The target is RihA, a pyrimidine-specific ribonucleoside hydrolase from Enterobacterales; the sequence here may cover only part of it. Its site is a largely hydrophobic surface of helices, strands and loops with some charged side chains, met by a two-helix, 67-residue minibinder.

Target sequence: MALPIILDCDPGHDDAIAIVLALASPELDVKAITSSAGNQTPEKTLRNVLRMLTLLQRQDIPVTGGARKPLMRELIIADNVHGESGLDGPALPEPDFAPQNCTAVELMAKTLRESPQPVTIVATGPQTNVALLLNSHPELHDKIARIVMMGGAMVLGNWQPAAEFNIYVDPEAAEIVFQSGIPVVMAGLDVTHRAQIHGLDIERFRQVGNPVATIVAELLDFFMEYHKDAKWGFTGAPLHDPAPSPGC

Starting binder: SKEAEDLREDIKQALEAAEVARQIVRERMEAAGGDDEAKEELLLFLIFLIFLLVREVAIARWRRSQQ

Folding the sequences together gives this model.
């Protein structure tokens, strides 16, 4: 049985690939896609979702745009690697369908209400839309199975984990999500351990023989080893983590 | 174009890696029987791997653009 998800994302190149991989996974049932500002302006991120779904011929998935900026902060655009459109490089088609005529909160709320089971929210970007949903619709909290955020990615030199960047962009939204009592899953270090992924499983990635699968194997080896020392802080920014709470 | 071909190849490689993840998840879900918590953790691993694949393709693309 497929896991129902709402994908809340801020498509640059990497989130576009997330859409491809999620839709290629029959184990996941993508019920809706909402966009946020983060990598690009809100207009560009929504347009990129529509272009990707046009390419993939999945115009059946309801899509709409969300908040134009963080709750309290000014928008910081991460444009150094994505180019002008946020998806420079291959020629993506122009969108051939329109977004839903509603807010992201309204679309998420409708999706939660209509689902026969609780839905997992997968948030690849800043938490702004999720926080607005939680505040606007306390009656729907029991329809949210969990909120999955990008957890600690590999730290190379001066790189920062993606989850810490998304927290930095909208820390007020992140606090609302962490204080909500809804289970929050930081997809990262402990996920491989909890799923009981072992060295033989990791070796299967290496045996594929392509560069991406090989890097994945190396990162999974690193995550398994790094589990012993989980220092993941965002250098120079306040990292406030109420983590011993049961909701986390 | 060259960038279009690189992106298609990156997606193809990511899909091949994702297929391994899906096979592991399927095998372990069968072995888990009625343990719904174990099954849930395996689906979260699949989501995590999707994020990981996305990040690594983005890094690889960035490195190629520096050459």
């Amino acid at each position: 049985m497929a896991l129902p998800i709402i994908l809340d994302c801020d498509p640059g190149h990497d989130d576009a690939i997330a859409i491809v991989l999620a839709l290629a996974s029959p184990e996941l049932d993508v019920k809706a896609i909402t966009s946020s500002a983060g990598n690009q302006t809100p207009e560009k991120t929504l347009r990129n979702v529509l272009r990707m779904l046009t390419l993939l011929q999945r115009q059946d998935i309801p899509v709409t745009g969300g908040a134009r900026k963080p709750l309290m902060r000014e928008l910081i655009i991460a444009d150094n690697v994505h180019g002008e459109s946020g998806l420079d490089g291959p020629a993506l088609p122009e969108p051939d369908f329109a977004p839903q005529n509603c807010t992201a909160v309204e679309l998420m709320a409708k999706t939660l209400r209509e689902s026969p089971q609780p839905v997992t929210i997968v948030a690849t970007g800043p938490q702004t839309n999720v926080a607005l949903l939680l505040n606007s619709h306390p009656e729907l909290h029991d329809k949210i199975a969990r909120i999955v955020m990008m957890g600690g990615a590999m730290v190379l030199g001066n790189w920062q984990p993606a989850a810490e960047f998304n927290i930095y962009v909208d820390p007020e939204a992140a606090e609302i999500v962490f204080q909500s009592g809804i289970p929050v899953v930081m997809a990262g270090l402990d996920v491989t351990h909890r799923a009981q992924i072992h060295g033989l499983d990791i070796e299967r990635f290496r045996q594929v023989g392509n560069p991406v699968a090989t890097i994945v194997a190396e990162l999974l080896d690193f995550f398994m080893e790094y589990h012993k020392d989980a220092k993941w802080g965002f250098t120079g920014a306040p990292l406030h983590d109420p983590a011993p709470s049961p909701g986390c | 174009s060259k960038e279009a071909e690189d992106l298609r190849e990156d997606i193809k490689q990511a899909l091949e890696a994702a297929e391994v993840a899906r096979q592991i998840v399927r095998e372990r879900m069968e072995a888990a029987g009625g343990d719904d918590e174990a099954k849930e953790e395996l689906l979260l691993f699949l989501i995590f791997l999707i994020f990981l694949l996305v990040r690594e393709v983005a890094i690889a693309r960035w490195r190629r653009s520096q050459q």

All structures and binding effects are computed, not measured, and may be mistaken. Each binder mutant is compared with the reference, the best design so far, initially the starting binder.

Q: What happens to affinity when Leu7Met and Arg61Ser are introduced?

A: Predicted affinity holds steady. Met7 keeps leucine's contacts with target His13 and Pro90 and adds Ile17, while Ser61 loses arginine's hydrogen bond to His13. The effects may cancel, or both may be small. Neither substitution is kept.

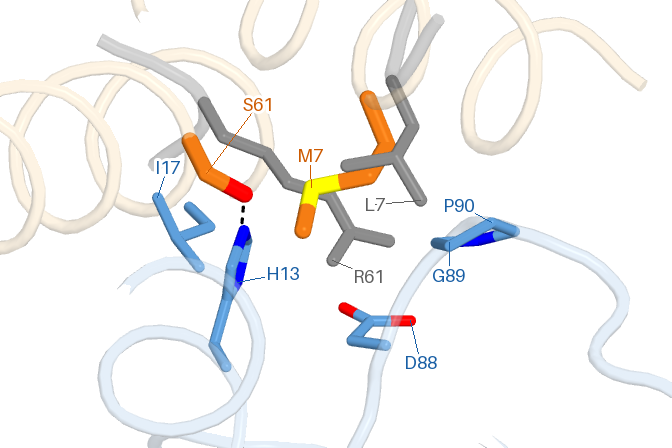
Leu7Met and Arg61Ser near target His13, Ile17 and Pro90, with old side chains gray, new ones orange and target residues blue. Here and below, any dashes link polar atoms that lie close in one sampled model; the text goes by what most predictions agree on, which may be fewer bonds.

Q: Suppose someone swaps in Phe48His. Is that an upgrade?

A: No, more of a wash in the prediction. The smaller, more polar ring still meets target Ala187 and Val191 but leaves Gly188 and Phe223, which suggests those contacts are dispensable. The reference stays.

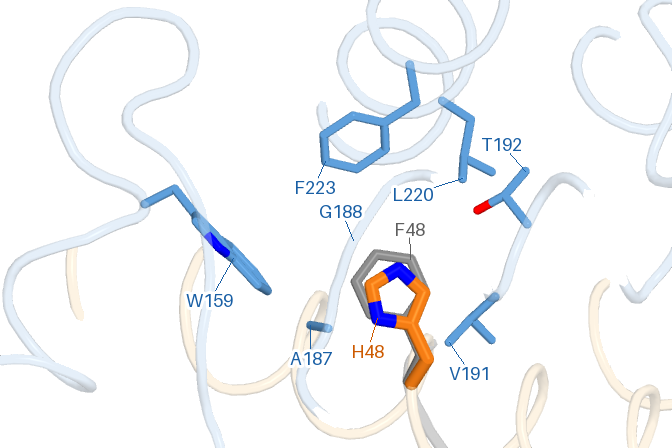
Phe48His with target Ala187, Gly188, Val191 and Phe223.

Q: What is the expected outcome of Arg28Ala with Phe51Val?

A: Probably unchanged binding. Ala28 gives up a salt bridge to target Asp201 and a hydrogen bond to the Gln196 backbone. Val51 retains target Met150 and Ala187 but falls short of Val122 and Thr124. The contacts do not explain why these losses cost so little. The pair is set aside.

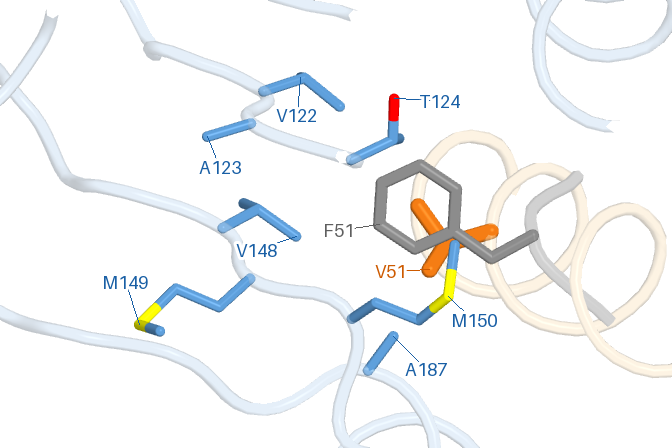
Phe51Val among target Val122, Thr124, Met150 and Ala187.

Q: The Leu43Gln mutant and the reference bind about equally: true or false?

A: True, as modelled. Glutamine lies against target Leu3, as leucine does, and adds a hydrogen bond to the Met1 backbone. That bond may only replace one made with water. The binder keeps Leu43.

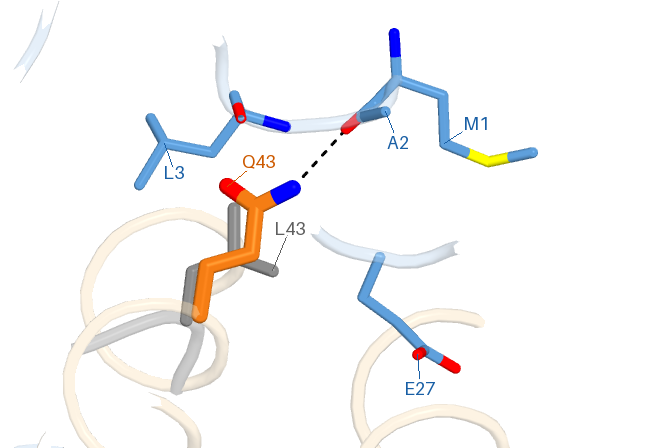
Leu43Gln beside target Met1 and Leu3.

Q: Can I order Ile24Trp with Glu40Asp without losing binding?

A: Yes, binding is expected to hold steady. Trp24 trades contact with target Arg204 and Phe205 for Ala195 and a hydrogen bond to Asp201. Asp40, though shorter than glutamate, preserves the salt bridge to target Arg146. The reference is unchanged.

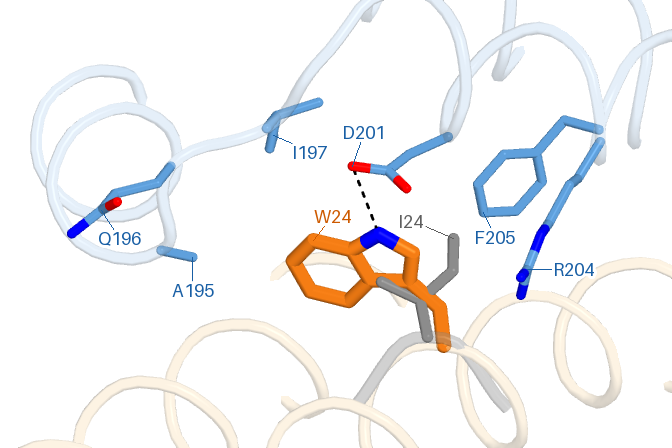
Ile24Trp with target Ala195, Asp201, Arg204 and Phe205.

Q: What do Gln13Glu and Arg28Gln do to affinity?

A: They leave computed affinity about the same. Glu13 still rests against target Asn210, Pro211 and Val212 but loses the hydrogen bond to the Val212 backbone. Gln28 only grazes target Gln196 and Asp201, again suggesting that arginine's bonds there matter little. Neither is carried forward.

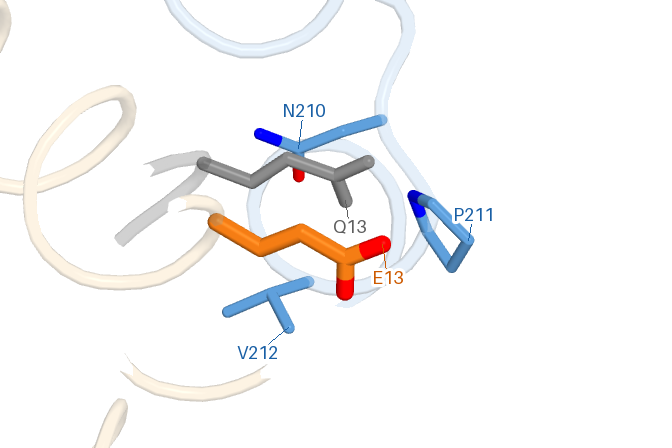
Gln13Glu against target Asn210, Pro211 and Val212.

Q: What happens to affinity when Trp62Phe is introduced?

A: Predicted affinity holds steady. Neither ring, near the end of the binder's second helix, makes lasting contact with the target, so there is probably little to gain or lose. Trp62 remains.

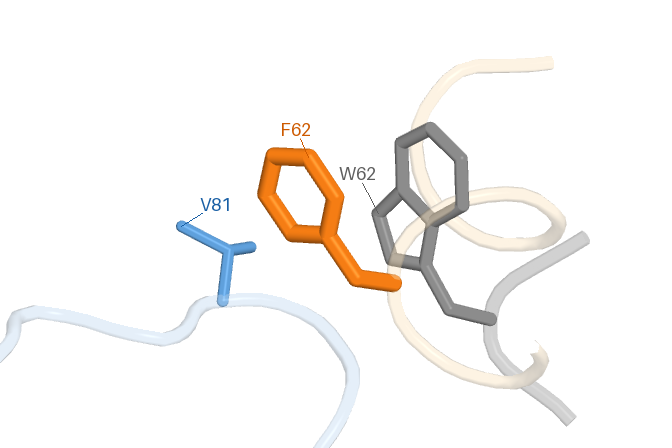
Trp62Phe shown with target Val81.

Q: Suppose Leu53Ile is swapped in. Is that an upgrade?

A: Yes, a large predicted upgrade. Leucine touches target Leu21 and Val216, whereas isoleucine keeps only Leu21. Elsewhere, binder Ala18 now meets target Leu21, binder Leu49 reaches target Leu220, and binder Leu52 takes up target Val216. Branching closer to the backbone may let the helices settle better, though the Leu49 and Leu52 contacts also appear in neutral mutants, so the explanation is incomplete. This mutant becomes the reference.

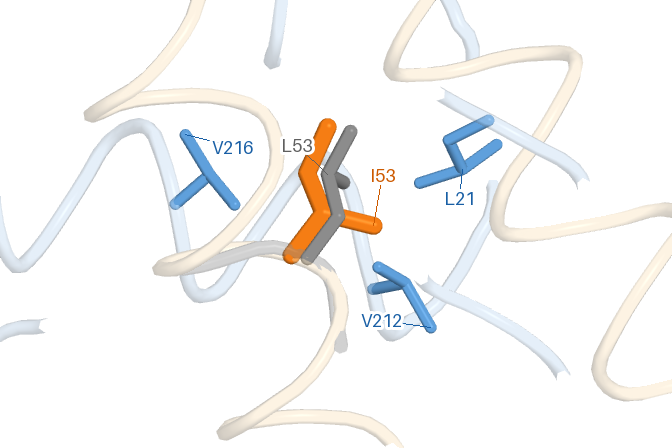
Leu53Ile near target Leu21, Val212 and Val216.

Q: What is the expected outcome of Ile50Val?

A: Probably greatly diminished binding. Valine still touches target Leu21, but binder Ala18 loses its contact with that residue. Removing a methyl group may loosen a snug hydrophobic fit, although the contact change is small for so large a drop. Ile50 stays.

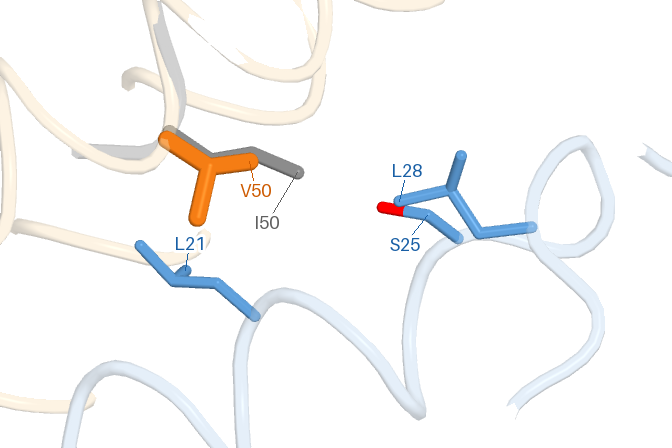
Ile50Val with target Leu21, Ser25 and Leu28.

Q: A mutant carrying Ser1Arg and Glu27Gln binds about as well as the reference: true or false?

A: True, by prediction. Binder Ser1 only brushes target Gly89, and Arg1 finds no stable partner. Binder Gln27 replaces the salt bridge to target Arg204 with a hydrogen bond, which apparently suffices. The reference stands.

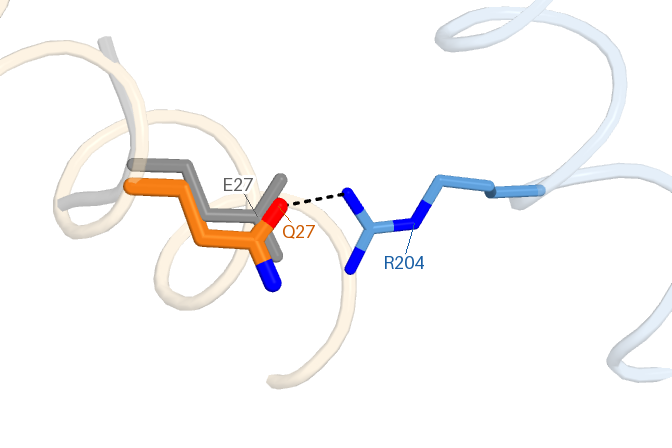
The binder's Glu27Gln beside target Arg204.

Q: Can I order Arg22Pro without losing binding?

A: No, predicted binding drops sharply. Arginine lies along the target's Ser25, Pro26 and Glu27, while proline scarcely reaches the last of these. Binder Ala21 and Ile24 also lose target Phe205, and binder Ala18 loses target Leu21. Proline lacks the backbone NH that a helix needs, so it probably distorts the first helix. It is not kept.

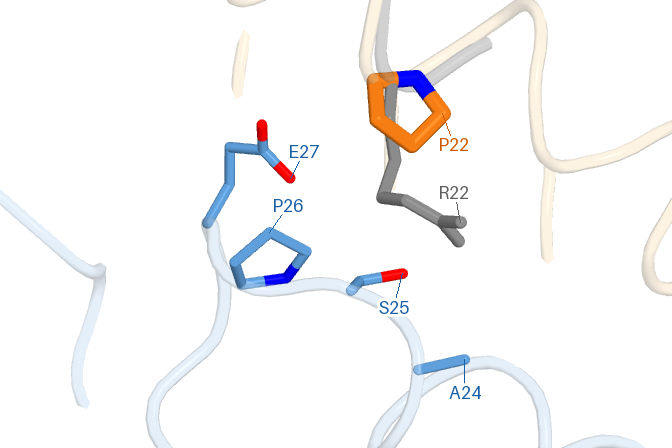
Arg22Pro next to target Ser25, Pro26 and Glu27.

Q: What do Leu7Phe and Leu44Val do to affinity?

A: They raise computed affinity. Phe7 keeps target His13, leaves Pro90 and reaches Ala16, Ile17, Met52 and Leu87, a hydrophobic patch suited to a broad ring. Val44 retains contact with target Arg146, while binder Glu41 loses target Arg194. The ring is a plausible source of the gain, but neither substitution is tested alone. Both join Leu53Ile in the reference.

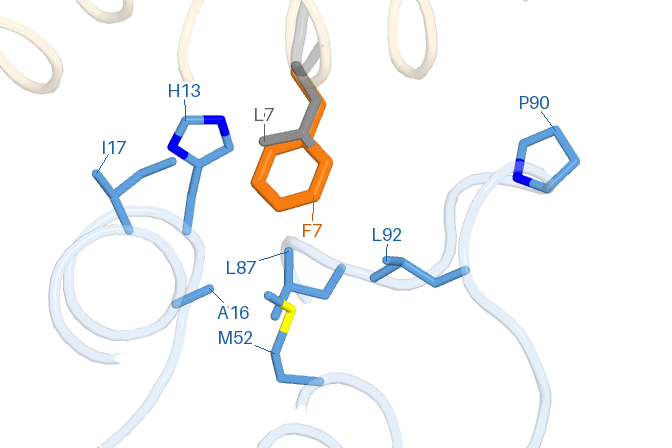
Leu7Phe among target His13, Ala16, Ile17, Met52 and Leu87.

Q: What happens to affinity when Arg22Lys is introduced?

A: Predicted affinity falls. Lysine still touches target Ser25 and Glu27 and hydrogen-bonds to the Ala24 backbone, but it loses Pro26 and the salt bridge to target Glu27. Positive charge alone seems insufficient; arginine's longer reach and flat guanidinium group may fit this spot better. Arg22 stays.

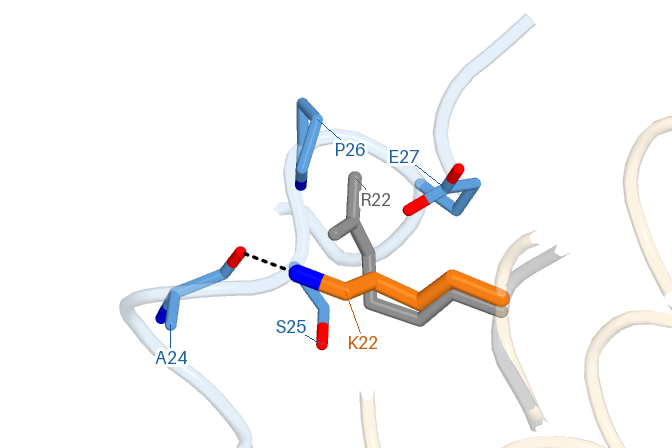
Arg22Lys with target Ala24, Ser25, Pro26 and Glu27.

Q: Suppose someone swaps in Arg26Tyr. Is that an upgrade?

A: No, a predicted downgrade. In the reference, binder Arg26 also forms a salt bridge with target Glu27, whereas tyrosine makes no consistent target contact. Losing that charge pair is the likely cost. Binder Arg28 loses a hydrogen bond to target His198 as well. Arg26 is retained.

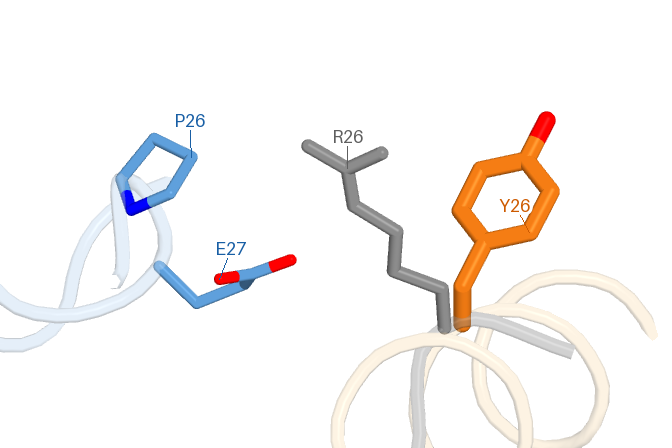
Arg26Tyr near target Pro26 and Glu27.

Q: What is the expected outcome of Glu56Ala?

A: Probably improved binding. Glutamate sits against target Ile215 and Leu219, nonpolar neighbours that offer its charge nothing. Alanine fits against target Val212, Ile215 and Val216. Binder Ile53 and Ile59 gain target Val216 and Ile215 respectively, and binder Gln13 hydrogen-bonds to the target's Val212 backbone. Removing the charge and bulk may let the helix sit closer. The binder's Ala18 contact with target Leu21 and Arg28 bond to target His198 both disappear, so neither seems essential. This mutant becomes the reference.

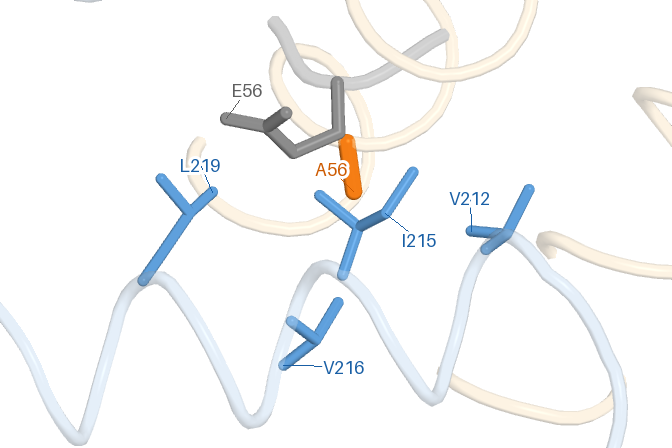
Glu56Ala against target Val212, Ile215, Val216 and Leu219.

The best design overall carries Leu7Phe, Leu44Val, Leu53Ile and Glu56Ala, and is predicted to bind far better than the starting binder, with a confidently modelled interface.

Final binder: SKEAEDFREDIKQALEAAEVARQIVRERMEAAGGDDEAKEELLVFLIFLIFLIVRAVAIARWRRSQQ

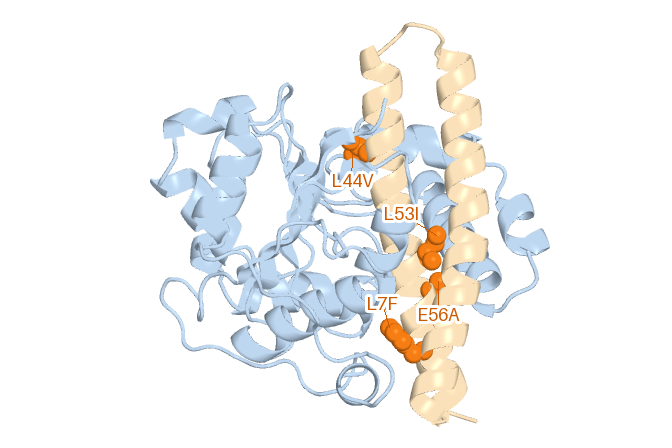
The whole final complex, with the target pale blue, the binder pale orange and side chains that differ from the start as orange spheres.

Against this target, the predictions favor a closely fitted hydrophobic face on the binder's second helix: isoleucine at positions 50 and 53 against target Leu21, and small, uncharged alanine at 56 against target Val212, Ile215 and Val216. They also favor phenylalanine at binder position 7, reaching target Met52 and Leu87, at least alongside valine at 44. On the first helix, they prefer arginine at both 22 and 26, paired with target Glu27.

Binder positions 1, 13, 24, 27, 28, 40, 43, 48, 51, 61 and 62 tolerate the substitutions tried, many only in pairs, so a visible contact need not be an important one. The predictions argue against shortening Ile50, placing glutamate at 56, putting proline or even lysine at 22, and trading Arg26 for tyrosine.